Scientist: The surface this nanobody covers on TusB, a sulfurtransferase complex subunit from Gammaproteobacteria, spans helices, a strand and loops, mixing hydrophobic and charged side chains.

The target is: MGALHIVSRGGFAPSSLATCLRFLHPGDVLLLVDAAVEAAVHGSPGARQLAALPAGVTVRVLVSSLLEAGSAGRRLIKGAEFVDFDGFVDLADACTTSVSWG

The starting nanobody is: QVQLVESGGGLVQAGDSLRLSCAASGRTSSTPDDGWFRQALGKEREFVAVILWRGGSTYYTDSVKGRFTISRDNAKNTVYLQMNSLKPEDTAVYYCARRETRYYSGGTFGELFDYWGQGTQVTVSS

In silico complex, binder last:
């Protein structure tokens, strides 16, 4: 796998997500945690930014963050997948490096 | 196939406690996530609590934090919801649910769950 990009802050301009998107390469993983999980919610402002992702970038959303944000009843965009804490650890181990945004 | 059967519902007064049980039977995985959802009359079903298989982490909807506790007895293949300090707004049909698949795309949190019980009514009078 490429690099793991961890975005933790919500979408205010200039947002951590918008900045992160400029540095993504094919094979990278985008992991949304904490307040950033809202970007994966269907119909959110962040969802438009994710529509512009480079080909070959995968999106993951930390389940615990989504639940803590009170978003359990909201739909995620197509192409975003949940990971639990063990899945997060597996991503960090499998990726060549990790970069935190926000 | 997996069958989930809830029990422990009933009519109680505000401030009372109830304990719901969810017994799972049939072919089950060794790594399930288990949850409780509720549906009040005329409303959409909502998330209440979940206990994750890995690490036993628990999460709750805000309106029940500090009052409800989810737990699991793996030897009995049973999940519990301890409900303390019940309020009239807790009145609903409570469903247990089990997630056995690990990967999925999109949807709501509830759509992750593969199996659902028939529900048990909890009514809290003022």
């Amino acid at each position: 796998m490429g690099a793991l990009h961890i975005v933790s802050r919500g979408g205010f301009a200039p947002s951590s997500l918008a900045t992160c998107l400029r540095f993504l390469h094919p094979g990278d993983v985008l992991l949304l945690v904490d307040a950033a999980v809202e970007a994966a919610v269907h119909g959110s402002p962040g969802a438009r930014q994710l529509a512009a992702l480079p080909a070959g970038v995968t999106v993951r959303v930390l389940v615990s963050s989504l639940l803590e944000a009170g978003s359990a009843g909201r739909r995620l965009i197509k192409g975003a997948e949940f990971v639990d804490f063990d899945g997060f650890v597996d991503l960090a181990d499998a990726c060549t490096t990790s970069v935190s945004w926000g | 196939q997996v069958q989930l059967v809830e029990s422990g519902g009933g009519l109680v007064q505000a401030g009372d406690s109830l304990r719901l049980s969810c017994a799972a039977s049939g072919r089950t995985s060794s790594t399930p996530d288990d949850g409780w959802f509720r549906q009040a009359l005329g409303k959409e079903r909502e998330f209440v609590a979940v206990i994750l298989w890995r690490g036993g982490s628990t999460y709750y909807t805000d309106s029940v934090k500090g009052r409800f506790t989810i737990s699991r007895d793996n030897a009995k293949n049973t999940v519990y919801l301890q409900m303390n300090s019940l309020k009239p707004e807790d009145t609903a049909v409570y469903y247990c649910a089990r997630r056995e698949t690990r990967y999925y795309s999109g949807g709501t949190f509830g759509e992750l769950f593969d199996y659902w019980g028939q529900g048990t009514q909890v009514t809290v009078s003022s």

Colleague: All structures and outcomes here are computed, so real binding may differ. Numbering is sequential along each chain, with no antibody scheme.

Scientist: In the first round, is predicted binding diminished by S105Y in CDR3?

Colleague: No, it is about the same, and the change is not kept. Serine grazes the target's E81 and tyrosine packs against it, with no evident benefit.

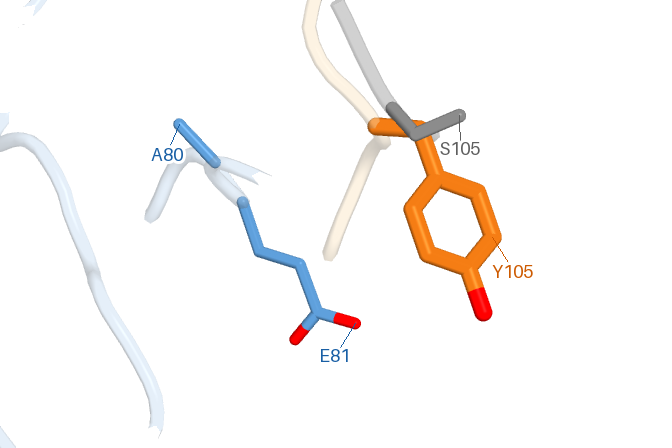
S105Y beside target A80 and E81, with the old side chain gray, the new one orange and target residues blue. Only one of the repeated predictions is pictured each time, with dashes for its possible hydrogen bonds; only those that persist from model to model count as bonds in the text.

Scientist: Predict the consequence of Y104Q with F109I, both in CDR3.

Colleague: Probably weaker engagement. The binder's Y104 rests on target F82, and its F109 on the hydrophobic patch of V63, L67 and A72. With both rings gone there is no reliable pose, though either loss could be responsible.

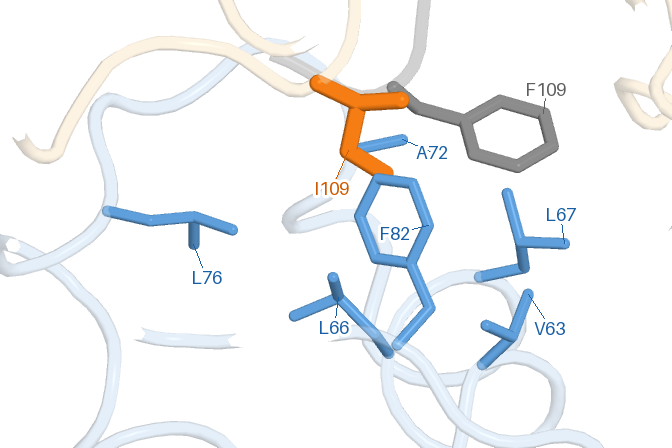
F109I near target V63, L67, A72 and F82.

Scientist: Does binding survive F109L alone?

Colleague: No, it is predicted to weaken, and the pose becomes uncertain. Leucine is still hydrophobic, so I infer that this patch needs the reach or flat shape of phenylalanine.

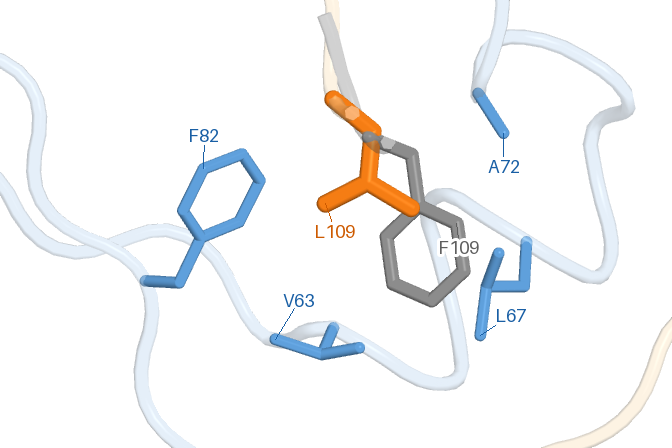
F109L near target V63, L67 and A72.

Scientist: Is binding diminished by R54I in CDR2, with G106R and F109W in CDR3?

Colleague: Yes, in the prediction, with no dependable pose. Isoleucine cannot keep R54's salt bridge to target D86, arginine adds bulk where glycine skims target A80 and F82, and tryptophan enlarges the ring at 109. Any of these could hurt.

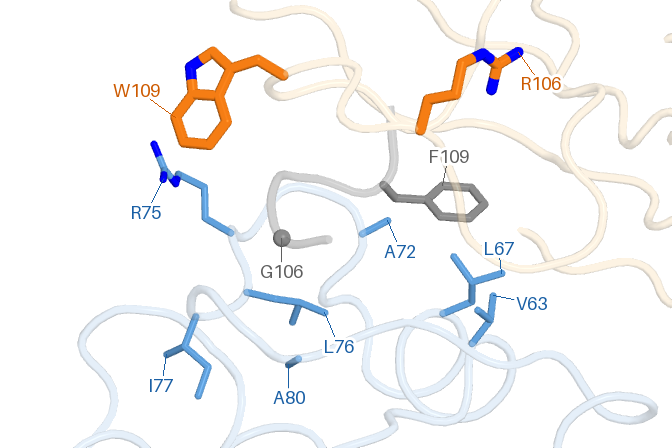
F109W and G106R overlaid on the earlier pose, near target V63, L67, L76 and A80.

Scientist: What do you expect from Y104W with F109V?

Colleague: Probably weaker engagement, with no clear placement. Position 104 stays aromatic, but valine is even shorter than leucine and may not span target V63, L67 and A72. Tryptophan's own effect is unknown.

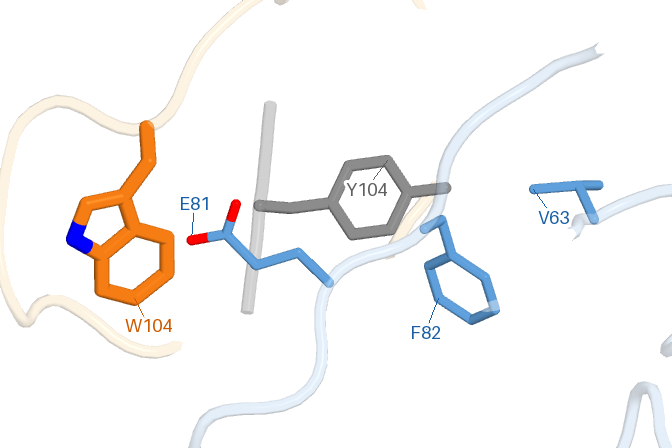
Y104W overlaid on the earlier pose, near target V63, E81 and F82.

Scientist: Does binding survive the CDR3 changes R102I, G106M and L112I?

Colleague: No, modelled binding weakens. Beforehand, R102 brushes target D84, G106 skims A80 and F82, and L112 leans on F82. The variant has no trustworthy pose, so I cannot separate lost charge, added bulk and altered branching.

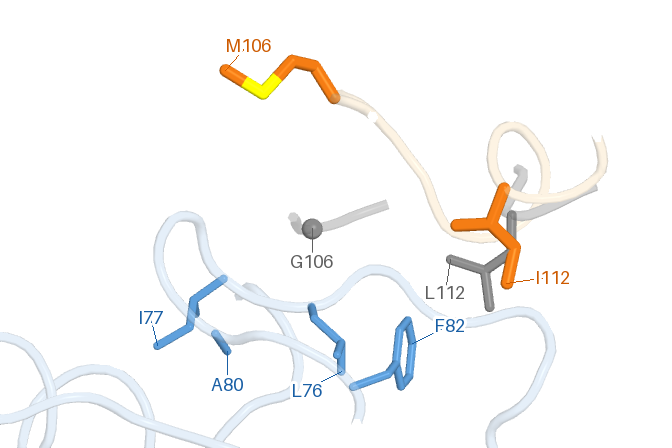
G106M and L112I overlaid on the earlier pose, near target L76, A80 and F82.

Scientist: Is binding diminished by V50G in CDR2, with G107A and T108D in CDR3?

Colleague: Yes, it is computed to fall, and the pose is unresolved. Glycine removes the side chain that meets target L67, a plausible cost. G107 and T108 only graze the target's R75 loop, so their contacts explain little.

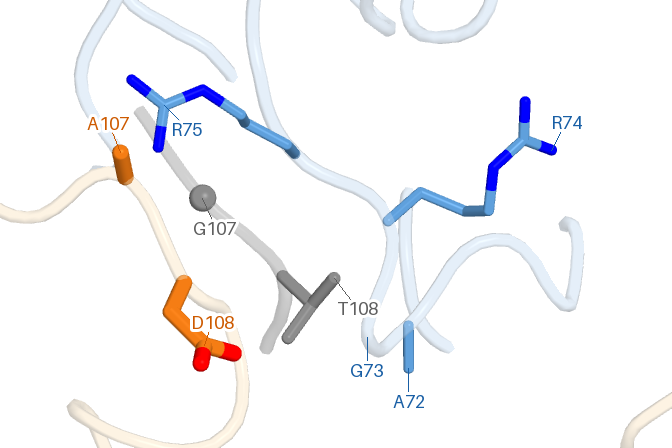
G107A and T108D near target A72, R74 and R75.

Scientist: Predict the consequence of Y59L in CDR2.

Colleague: Probably weaker engagement, with no settled pose. The tyrosine lies against target L67 and E68. A ring with a polar tip suits that mixed surface, and leucine offers neither.

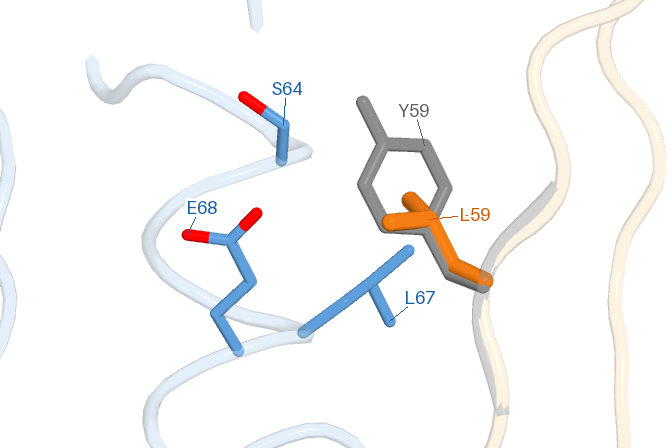
Y59L overlaid on the earlier pose, near target S64, L67 and E68.

Scientist: Does binding survive Y59F, S105I and F109R together?

Colleague: No, it is expected to weaken, and placement is uncertain. Position 59 loses its hydroxyl, 105 turns hydrophobic beside target E81, and 109 brings charge to a hydrophobic patch. I suspect the arginine, but nothing isolates it.

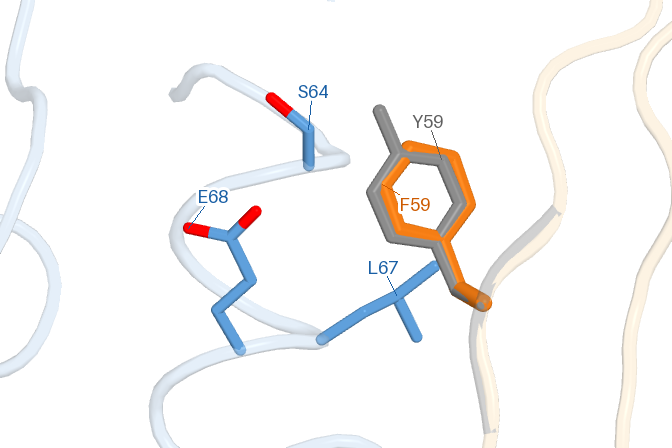
Y59F overlaid on the earlier pose, near target S64, L67 and E68.

Scientist: Is binding diminished by Y59W with G107L?

Colleague: Yes, predicted binding drops, without a convincing pose. Both add bulk, at 59 against target L67 and E68, and at 107 beside R75 and L76. Either might fit poorly. The starting nanobody remains the best design so far.

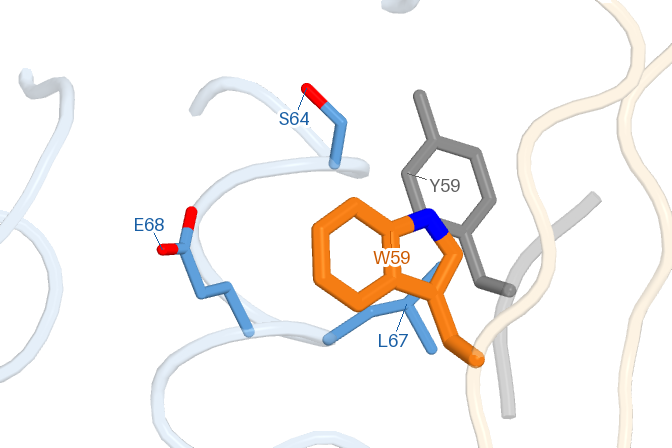
Y59W near target S64, L67 and E68.

Scientist: What should L112F in CDR3 do?

Colleague: Probably give much stronger engagement, and it becomes the best design so far. Leucine touches target F82, whereas phenylalanine reaches V63. The binder's F109 now also meets F82, and its L52 meets L67. The larger ring seems to help the whole hydrophobic cluster fit together.

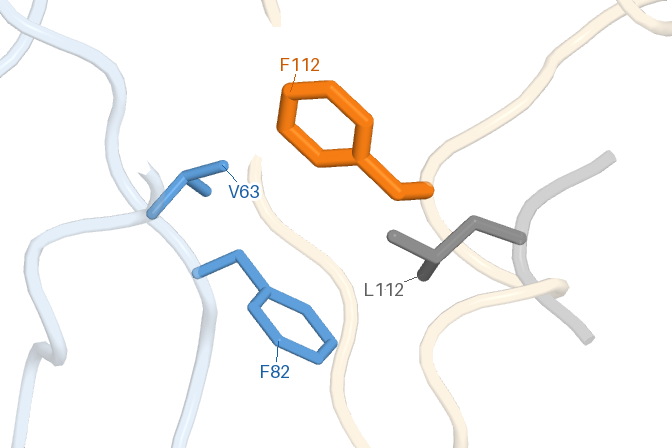
L112F near target V63 and F82.

Scientist: On that design, does binding survive Y59L with R102S?

Colleague: No, it weakens greatly in the prediction, with no reliable pose. R102 here forms salt bridges with target D84 and D90 and lies against D86. Serine cannot form those bridges, but Y59L is unfavorable even alone, so serine may not be to blame.

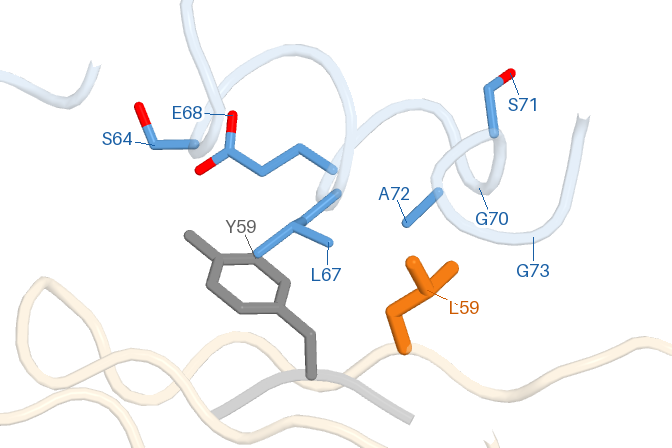
Y59L near target S64, L67, E68 and A72.

Scientist: Is binding diminished by Y103F with G107N, both in CDR3?

Colleague: No, it is predicted to be enhanced, and both are kept. Neither residue at 103 makes steady contact. Asparagine retains glycine's backbone hydrogen bond with target L76, packs against that residue and hydrogen bonds to R75. A small polar group may suit this loop, though the pair is not separated.

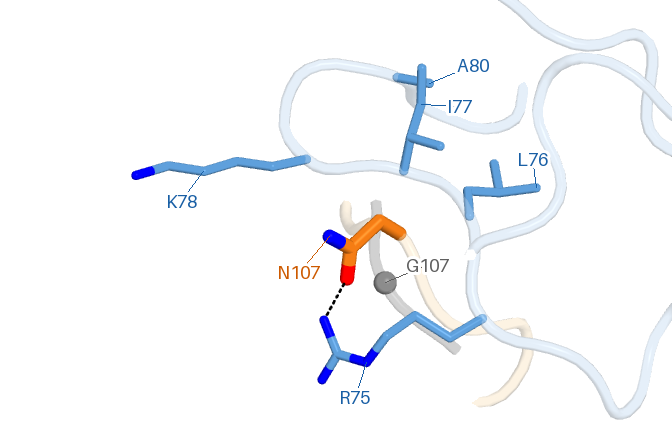
G107N near target R75, L76 and I77.

Scientist: Predict the consequence of Y59L with G106S.

Colleague: Probably much weaker engagement, with the pose in doubt. Y59 now hydrogen bonds to target E68 as well as packing, which leucine cannot do. G106 only skims target A80, E81 and F82, and serine's share is unclear.

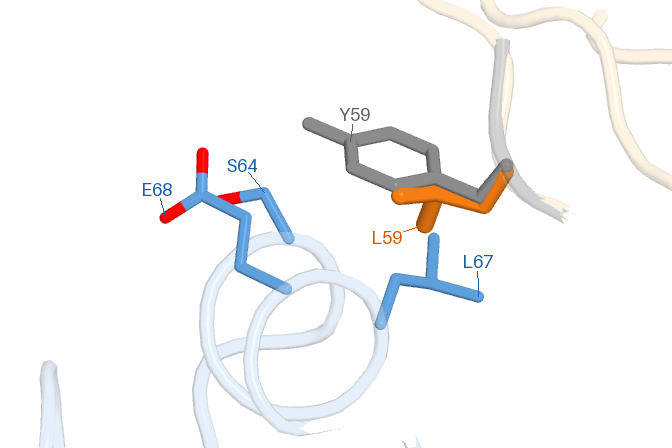
Y59L overlaid on the earlier pose, near target S64, L67 and E68.

Scientist: Does binding survive R54H with T101S and R102S in CDR3?

Colleague: No, modelled binding weakens. Histidine still meets target F85, but the salt bridge to D86 becomes a hydrogen bond. S102 loses arginine's bridge to D90, and 101 makes no steady contact either way. Shedding positive charge beside these aspartates may be the cost.

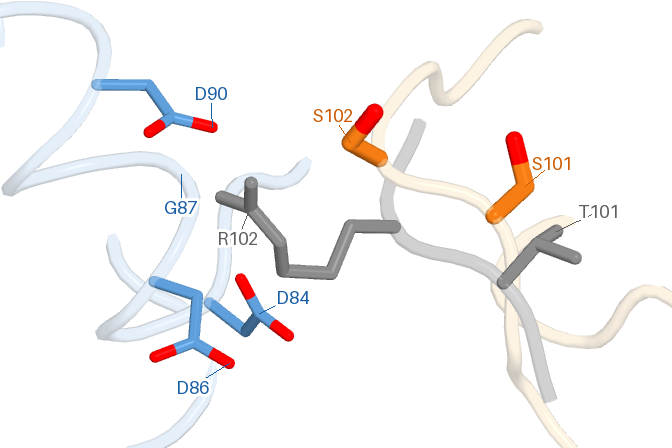
R102S and T101S near target D84, D86 and D90.

Scientist: Is binding diminished by T31S in CDR1, with R102S and E111D in CDR3?

Colleague: No, the prediction improves, and all three are carried forward. Positions 31 and 111 have no steady contact before or after. S102 gives up target D86 and D90 but hydrogen bonds with D84, including backbone to backbone. The binder's Y104 gains a backbone bond with F82, and its F103 packs on V83 and L91, while Y104 leaves R60 and V83 and N107 stops packing on L76. CDR3 seems to settle along the target's strand. Serine's effect may depend on its company, since Y59 and R54 both remain here.

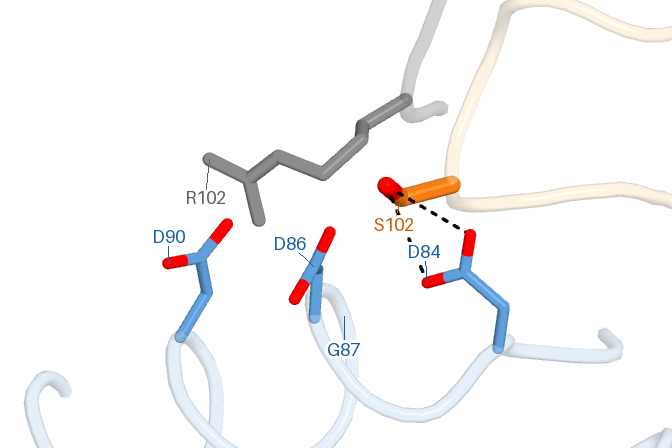
R102S near target D84, D86 and D90.

Scientist: What do you expect from W53R in CDR2, with R54H and T101S?

Colleague: Probably weaker engagement. Unlike tryptophan, which makes no steady contact, R53 forms salt bridges with target D84 and D86. But H54 trades its bridge to D86 for a hydrogen bond and leaves F85, and the binder's F112 loses L76. Position 101 grazes D84 either way. New charge pairs apparently do not make up for the losses.

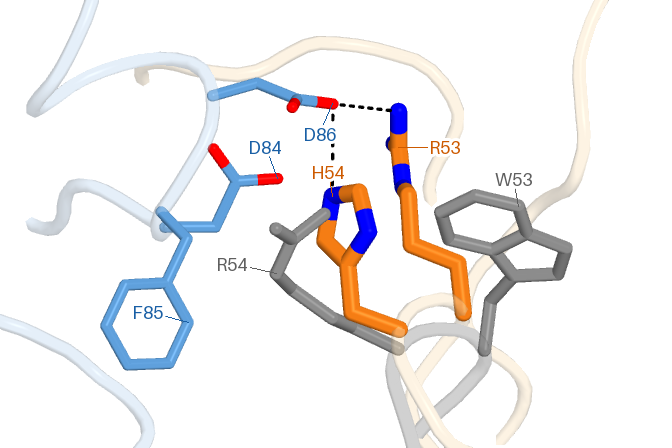
R54H and W53R near target D84, F85 and D86.

Scientist: Does binding survive T101S with F112I?

Colleague: No, it is predicted to weaken. Position 101 still just brushes target D84. Isoleucine keeps V63 and F82 but misses L76, which fits a need for the ring's reach, although T101S may contribute.

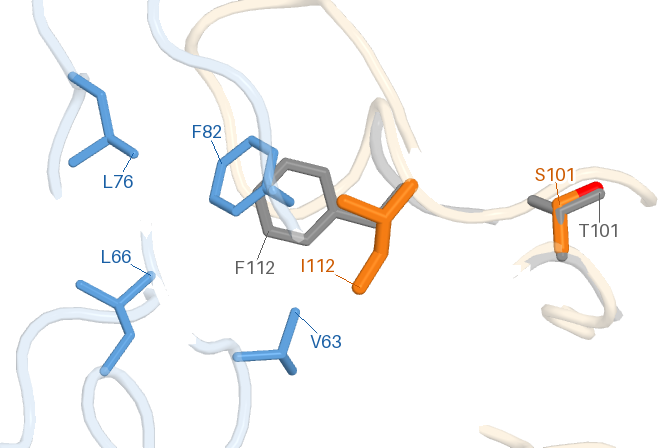
F112I and T101S, with target V63, L76 and F82.

Scientist: Which design comes out best overall?

Colleague: The one with T31S, R102S, Y103F, G107N, E111D and L112F. It is predicted to bind far better than the start, with moderate confidence in its interface.

Its sequence is: QVQLVESGGGLVQAGDSLRLSCAASGRTSSSPDDGWFRQALGKEREFVAVILWRGGSTYYTDSVKGRFTISRDNAKNTVYLQMNSLKPEDTAVYYCARRETSFYSGNTFGDFFDYWGQGTQVTVSS

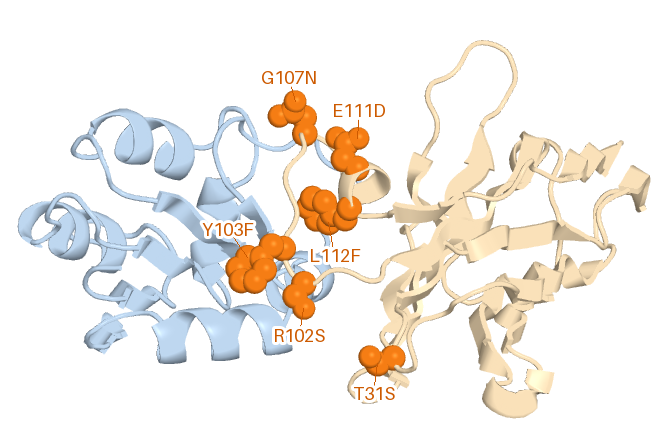
The final complex, with the target pale blue, the binder pale orange and changed side chains as orange spheres.

Scientist: So what does this target want from a binder?

Colleague: The predictions favor aromatic cover for its hydrophobic surface: the binder's F112 on V63, L76 and F82, F109 on L67 and A72, Y104 on V63 and F82, and F103 on V83 and L91. Binder V50, L52 and framework F47 add packing around L67 and A72, while Y59 offers both a ring and a hydrogen bond to E68.

At the polar margins, they favor binder arginines at 54 and 99 facing target D86 and D84, and small hydrogen-bonding residues, S102 and N107, at D84 and the L76 loop. They argue against leucine at 59 or 109 and, less cleanly, against isoleucine at 112 or giving up R54.